# Substitutions in a minibinder against a phage tail assembly protein

The binder covered a mixed surface on a phage tail assembly protein from Burkholderiales: a pair of short strands, the loops around them and a neighbouring helix. Exposed methionines, valines and aromatic rings lay there among polar and charged side chains. The binder was a 73-residue chain with three helices.

Target sequence: MSEKVIKLSSPITAHGETLSELSLRVPTPADARKIKSLPYVMNADESVNLNVDVCAKYVELLAQIPPSSIEQLAMTDLNALCWEVAGFFMSSESGASTS

Starting binder: SPPIEDFKNMAEYLRTQYSGEELERAIDSMLELMAEFEVEMYRENGVDEEEIEELIEQFRKRAKNFKKRVLQQ

In silico complex, binder last:
Amino acid sequence: MSEKVIKLSSPITAHGETLSELSLRVPTPADARKIKSLPYVMNADESVNLNVDVCAKYVELLAQIPPSSIEQLAMTDLNALCWEVAGFFMSSESGASTS
Amino acid sequence: SPPIEDFKNMAEYLRTQYSGEELERAIDSMLELMAEFEVEMYRENGVDEEEIEELIEQFRKRAKNFKKRVLQQ
Repeated sequence: MSEKVIKLSSPITAHGETLSELSLRVPTPADARKIKSLPYVMNADESVNLNVDVCAKYVELLAQIPPSSIEQLAMTDLNALCWEVAGFFMSSESGASTS
Repeated sequence: SPPIEDFKNMAEYLRTQYSGEELERAIDSMLELMAEFEVEMYRENGVDEEEIEELIEQFRKRAKNFKKRVLQQ
């Protein structure tokens, strides 16, 4: 529906519970205004890269987990989550498949 | 905080996820969102409208070059 489930290679603790996956809801314009940043940035050398700190803030918000849980993520899990967050902010639209 | 570490280059990501017209639309969508967001942030921080125009012009020049590089392969 409106959530994306990402399995973690290493479990984390959030709210006193051990999680082996995270469910990310789709961000809204209100989320972007609250965080006041996009998950990617244009650099002076004309490249575009993920802003990992901002991506992490979106994961906290969208999965409803505290910052201390972010610090527990394996780097490969963090990387996967960051790209999932970035994907929410892209529109190609010819890929809209079914309906 | 420490320097931002890049896990993957966005240009490479876009090319692996999209092709043809989808790629161009995804690039344009991303760049327009970035421009709109920067204008909003400059205004919220009290940046003068004339300075905003200069900053956005600089952004658009970089964005044009980024798009060209991604599309050229």

All structures and binding outcomes here were computed, and none was measured. Each round altered the parent, meaning the best design up to that point.

## Round 1: M10S

Met10, in the binder's first helix, packed against target Tyr40, Val48, Trp83 and Met90, and its backbone hydrogen-bonded to that of Val48. With M10S, predicted binding was greatly weakened relative to the parent.

Serine kept the backbone bond and still touched Val48 and Trp83, but no longer reached Tyr40 or Met90. The small polar side chain probably left a hydrophobic hollow unfilled. The substitution was dropped.

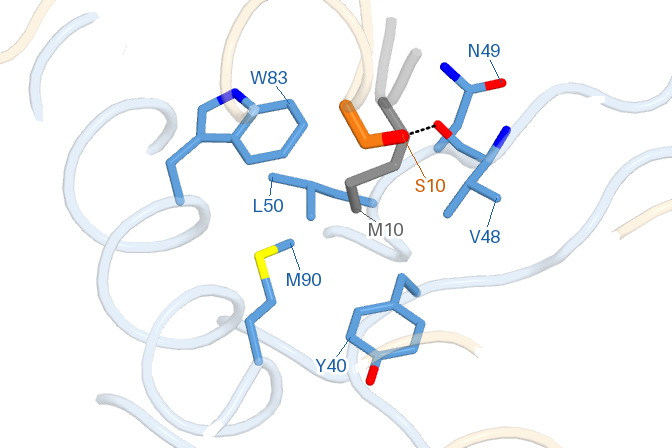
M10S near target Tyr40, Val48, Trp83 and Met90, with the old side chain gray, the new one orange and target residues blue. These views use one predicted model apiece and draw its polar contacts as dashes; the text follows the consensus of the predictions, so the two can differ.

## Round 2: L14Y

Leu14, a turn further along the binder helix, rested on target Met90. Swapping in L14Y left a much weaker predicted binder, and it was not kept.

Tyrosine also rested on Met90, so the contacts did not explain the loss. Its larger, rigid ring may have fitted poorly in a space suited to leucine.

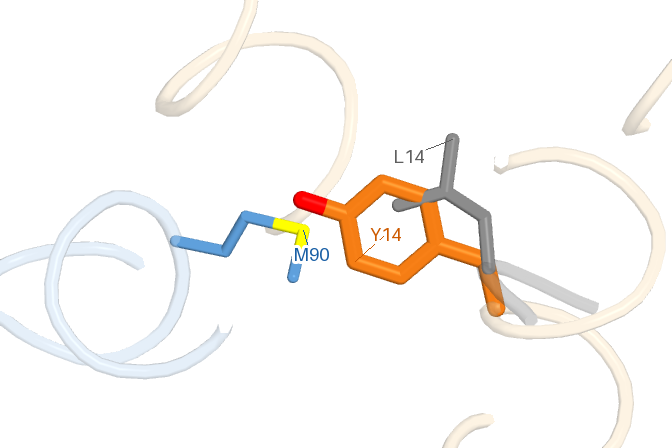
L14Y beside target Met90.

## Round 3: Y13F

Binder Tyr13 lay against target Trp83 and Met90. With Y13F in place, predicted binding stayed about where it was.

Phenylalanine kept both partners, suggesting that the ring did the packing and the hydroxyl added little. The parent retained tyrosine.

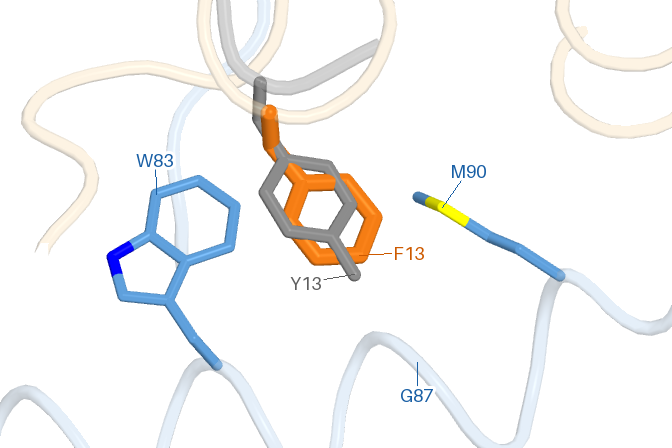
Y13F with target Trp83, Gly87 and Met90.

## Round 4: F37Q

Phe37, in the binder's second helix, covered target Ala32, Lys36, Ser37 and Leu38. Given F37Q, the binder was expected to bind about equally well.

Glutamine touched Ser37 and Leu38 and hydrogen-bonded to the Leu38 backbone, while the binder's N-terminal loop gained contacts with target Asn79 and Trp83. These gains may have offset the lost ring packing. The parent stood.

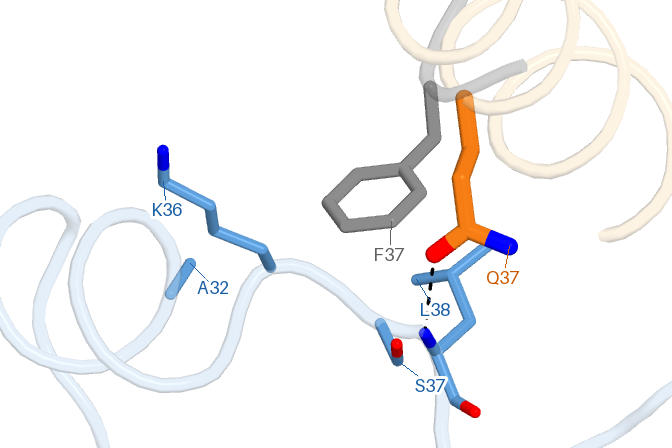
F37Q with target Ala32, Lys36, Ser37 and Leu38.

## Round 5: R25S

Arg25, early in the second binder helix, touched target Ser92 and hydrogen-bonded to its backbone. For R25S, the computed verdict was essentially unchanged binding.

Serine lost that bond and only grazed target Met90. An exposed link from a flexible arginine to the target's tail was apparently worth little. Arginine stayed.

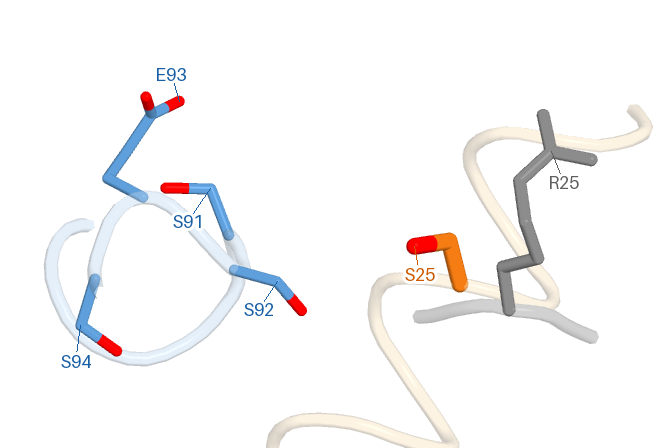
R25S near target Ser91, Ser92, Glu93 and Ser94.

## Round 6: M34V

Met34, midway along the second binder helix, stretched across target Leu38, Tyr40, Val41 and Met42. Introducing M34V gave a weaker predicted binder, which was set aside.

Valine held Leu38 and Tyr40 but fell short of Val41 and Met42. Reach probably mattered as well as hydrophobicity, and valine's branching close to the backbone also suits helices less well.

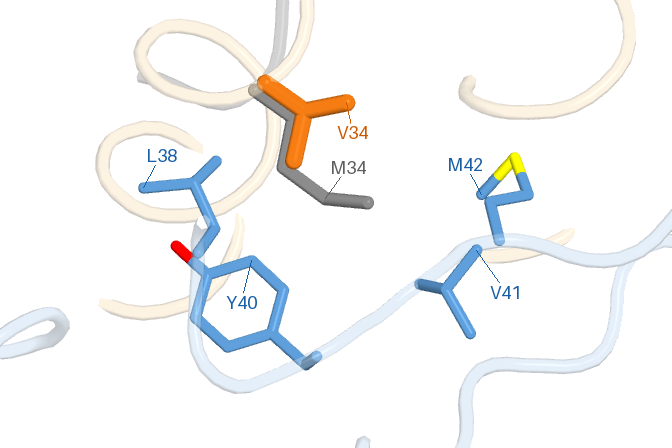
M34V against target Leu38, Tyr40, Val41 and Met42.

## Round 7: I4H

Ile4, in the binder's N-terminal loop, only brushed target Val52. After I4H, modelled binding held roughly level.

Histidine found no lasting partner on the target. One loosely engaged side chain had seemingly replaced another, and the parent was retained.

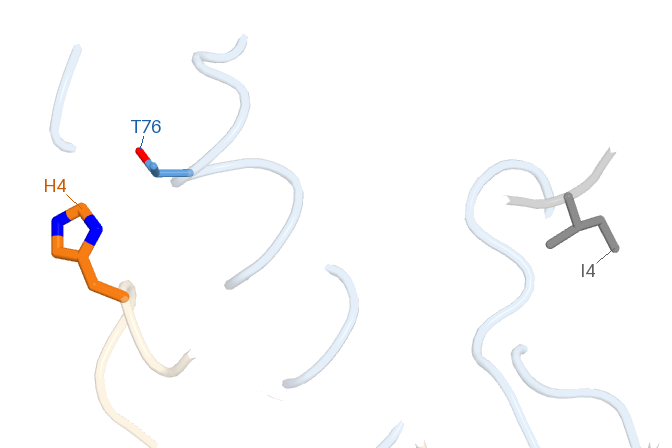
I4H near target Thr76, with the old binder laid onto the new pose.

## Round 8: F59Y and R69L

In the binder's third helix, Phe59 packed on target Met42, while Arg69 formed a salt bridge with target Glu46 and hydrogen-bonded to its backbone. With F59Y and R69L together, the binder was predicted to bind about as well as before.

Tyr59 stayed on Met42, Leu69 made no persistent target contact, and the binder shifted position. The salt bridge appeared dispensable, although the paired substitutions could have masked each other. Neither was adopted.

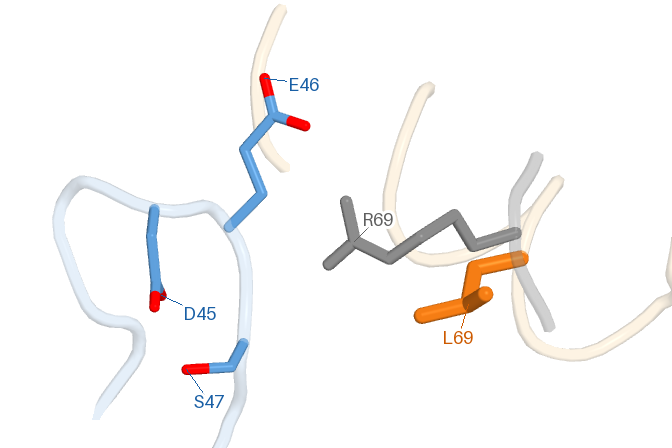
R69L near target Asp45, Glu46 and Ser47.

## Round 9: R69K

R69K replaced the same binder arginine, still paired with target Glu46 in the parent. Predicted binding was effectively unchanged.

Lysine preserved the salt bridge but not the backbone hydrogen bond. Since leucine had also been tolerated, the position seemed permissive rather than dependent on charge. Arginine remained.

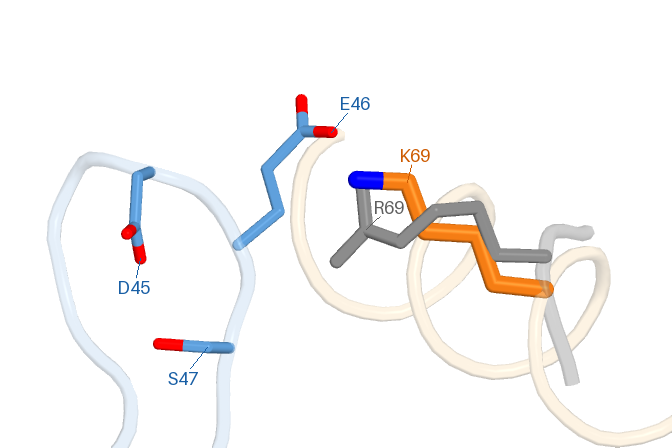
R69K near target Asp45, Glu46 and Ser47.

## Round 10: F7Q

Phe7, in the binder's N-terminal loop, packed against target Val52, Met75 and Asn79. Swapping in F7Q left an about equally good predicted binder.

Glutamine merely skimmed target Asn79 and Trp83. Losing the ring cost surprisingly little, perhaps because this loop was mobile. The substitution was not taken forward.

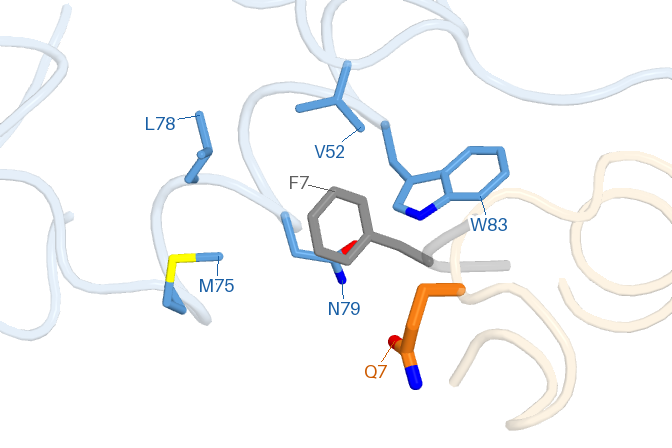
F7Q with target Val52, Met75, Leu78, Asn79 and Trp83.

## Round 11: D6N and E32Q

Neither Asp6, in the binder's N-terminal loop, nor Glu32, in its second helix, had a regular target contact. With D6N and E32Q, predicted binding went up, and this variant became the parent.

Asn6 touched and hydrogen-bonded to target Asn79, while Gln32 remained unengaged. Binder Phe7 also gained target Trp83. The new bond may have helped, as might removing negative charge from an acidic binder, but neither substitution was tested alone.

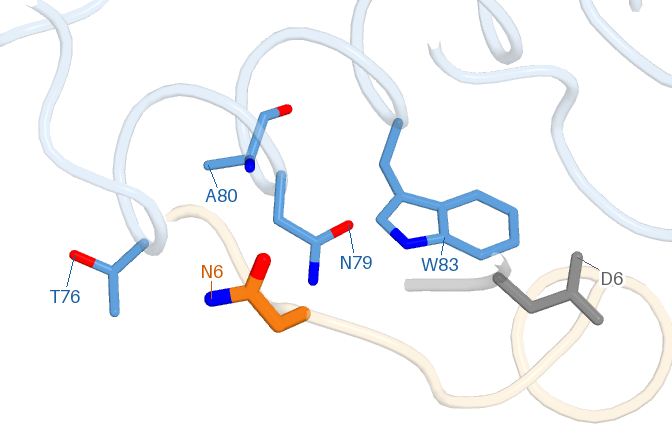
D6N near target Thr76, Asn79, Ala80 and Trp83, with the old binder laid onto the new pose.

## Round 12: I4S

In this parent, binder Ile4 lightly touched target Ala80 and Glu84. Carrying I4S, the binder was expected to bind about equally well.

Serine packed on both and hydrogen-bonded to Glu84, but the backbone bond between binder Met10 and target Val48 disappeared. Gain and loss may have cancelled. The parent was unchanged.

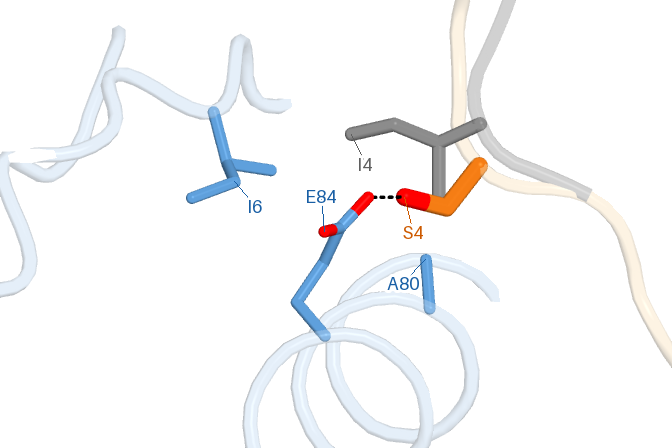
I4S with target Ile6, Ala80 and Glu84.

## Round 13: A26E

Ala26, near the start of the second binder helix, had no consistent contact with the target. With A26E, predicted binding improved relative to the parent, and the substitution was carried forward.

Glutamate reached target Ser91 and hydrogen-bonded to both its side chain and its backbone. A carboxylate can accept bonds from hydroxyl and backbone NH groups, which alanine's methyl cannot. This attachment apparently outweighed some packing lost elsewhere.

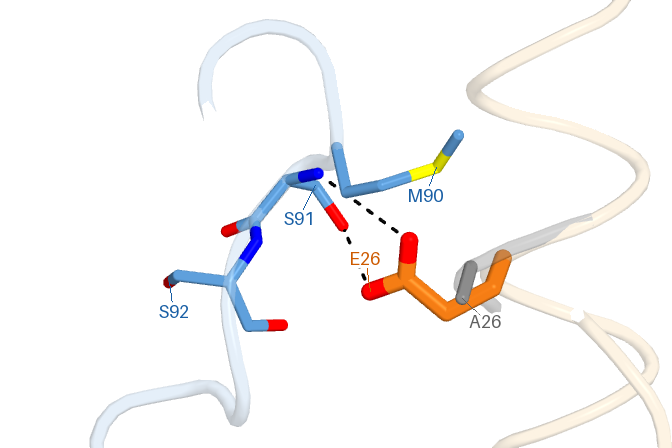
A26E beside target Met90, Ser91 and Ser92.

## Round 14: Y18F and E26A

Tyr18, in the loop after the binder's first helix, grazed target Met90 and Glu93, while binder Glu26 held target Ser91. Swapping in Y18F and E26A left a weaker predicted binder, and both were discarded.

Phe18 packed on Met90 and Ser92 of the target, but Ala26 lost the hydrogen bonds to Ser91. Binder Phe37 and Met41 also lost contacts. Removing the glutamate was the likely cause, given round 13, though Y18F may have contributed.

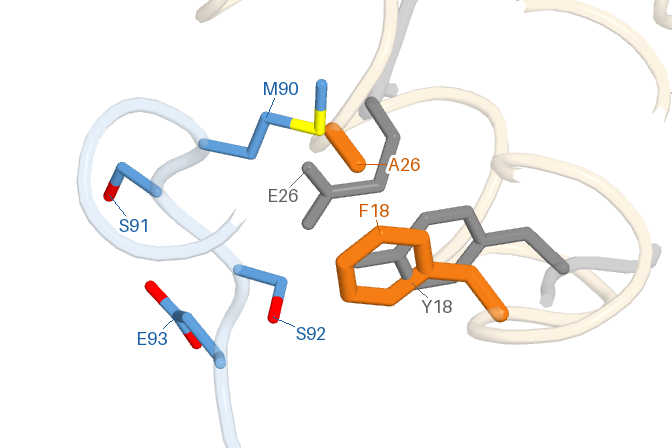
E26A and Y18F with target Met90, Ser91, Ser92 and Glu93.

## Round 15: N6Y and K8H

In the binder's N-terminal loop, Asn6 by now lacked a stable target contact, while the backbone of Lys8 hydrogen-bonded to that of target Leu50. With N6Y and K8H, predicted binding fell sharply, and the parent stood.

The variant could not be placed reliably on the target, so no new contacts could be read. The bulky rings may have disturbed the loop, but the blame could not be assigned to either one.

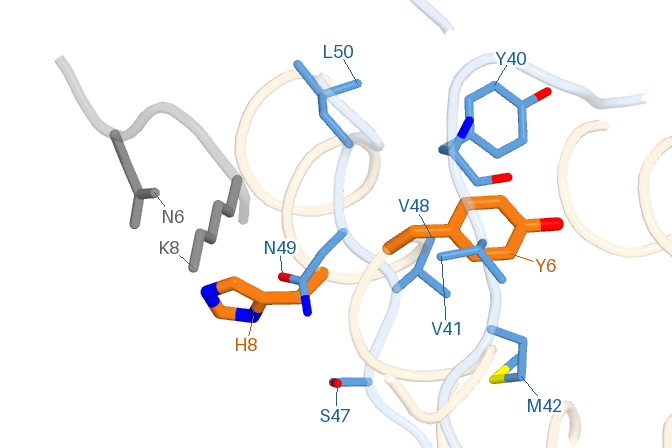
N6Y and K8H near target Tyr40 to Met42 and Ser47 to Leu50, with the variant laid onto the earlier design's pose.

## Round 16: I4S

Binder Ile4 made no dependable target contact in the parent, which now carried Glu26. With I4S, the binder was predicted to bind better, and it became the new parent.

Serine's hydroxyl again bonded to target Glu84. This time the Met10 backbone bond to target Val48 survived, binder Asn6 engaged target Asn79 and Ala80, and binder Phe7 regained target Trp83. The contrast with round 12 suggested that serine helped when the loop could settle without a loss elsewhere.

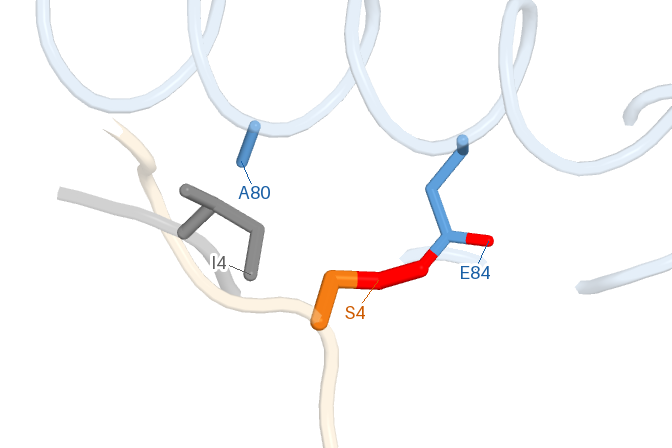
I4S beside target Ala80 and Glu84, with the old binder laid onto the new pose.

## Round 17: S19E

Ser19, between the binder's first and second helices, had no sustained target contact. For S19E, computed binding was about the same as the parent's.

Glutamate also stayed clear of the target, so its charge had no evident partner there. Binder Asn6 lost its contacts with target Asn79 and Ala80 at no apparent cost. Serine was kept.

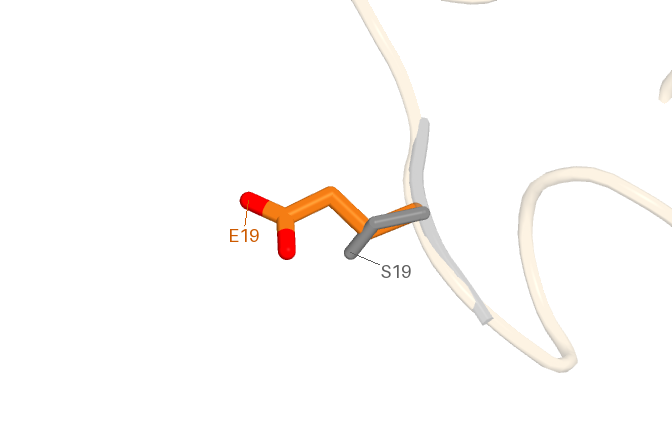
S19E, with no target residue close enough to be drawn.

## The best design

The round 16 design was the best overall, carrying I4S, D6N, A26E and E32Q. Its predicted binding was far better than that of the start, and its interface was modelled with confidence.

Final binder: SPPSENFKNMAEYLRTQYSGEELEREIDSMLQLMAEFEVEMYRENGVDEEEIEELIEQFRKRAKNFKKRVLQQ

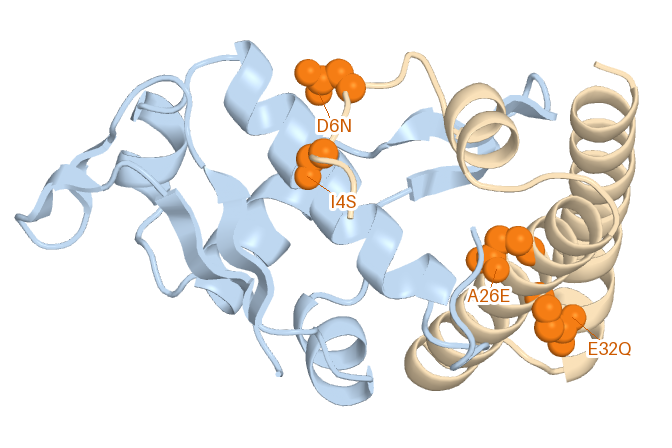
The whole final complex, with the target pale blue, the binder pale orange and side chains that differ from the start as orange spheres.

## What this target wants from a binder

The predictions favored long, flexible hydrophobic side chains at the centre: binder Met10 among target Tyr40, Val48, Trp83 and Met90, and binder Met34 across target Leu38 and Tyr40 to Met42. Beside target Met90, position 14 preferred leucine to tyrosine, while position 13 accepted tyrosine or phenylalanine. Binder Met30, Leu33, Arg62 and Phe66 also packed on the target but were never varied.

At the edges, the predictions favored hydrogen-bonding groups. Binder Ser4 paired with target Glu84, although its benefit depended on the parent. Glu26 helped when it was introduced and reached target Ser91, but that contact was not a steady feature of the final model. Asn6, beside target Asn79 and Ala80, was supported only together with Gln32. Binder positions 7, 19, 25, 37, 59 and 69 tolerated the replacements tried.

The changes to avoid, by these predictions, were shortening Met10 or Met34, putting tyrosine at position 14, combining Y18F with the loss of Glu26, and introducing rings at positions 6 and 8 together.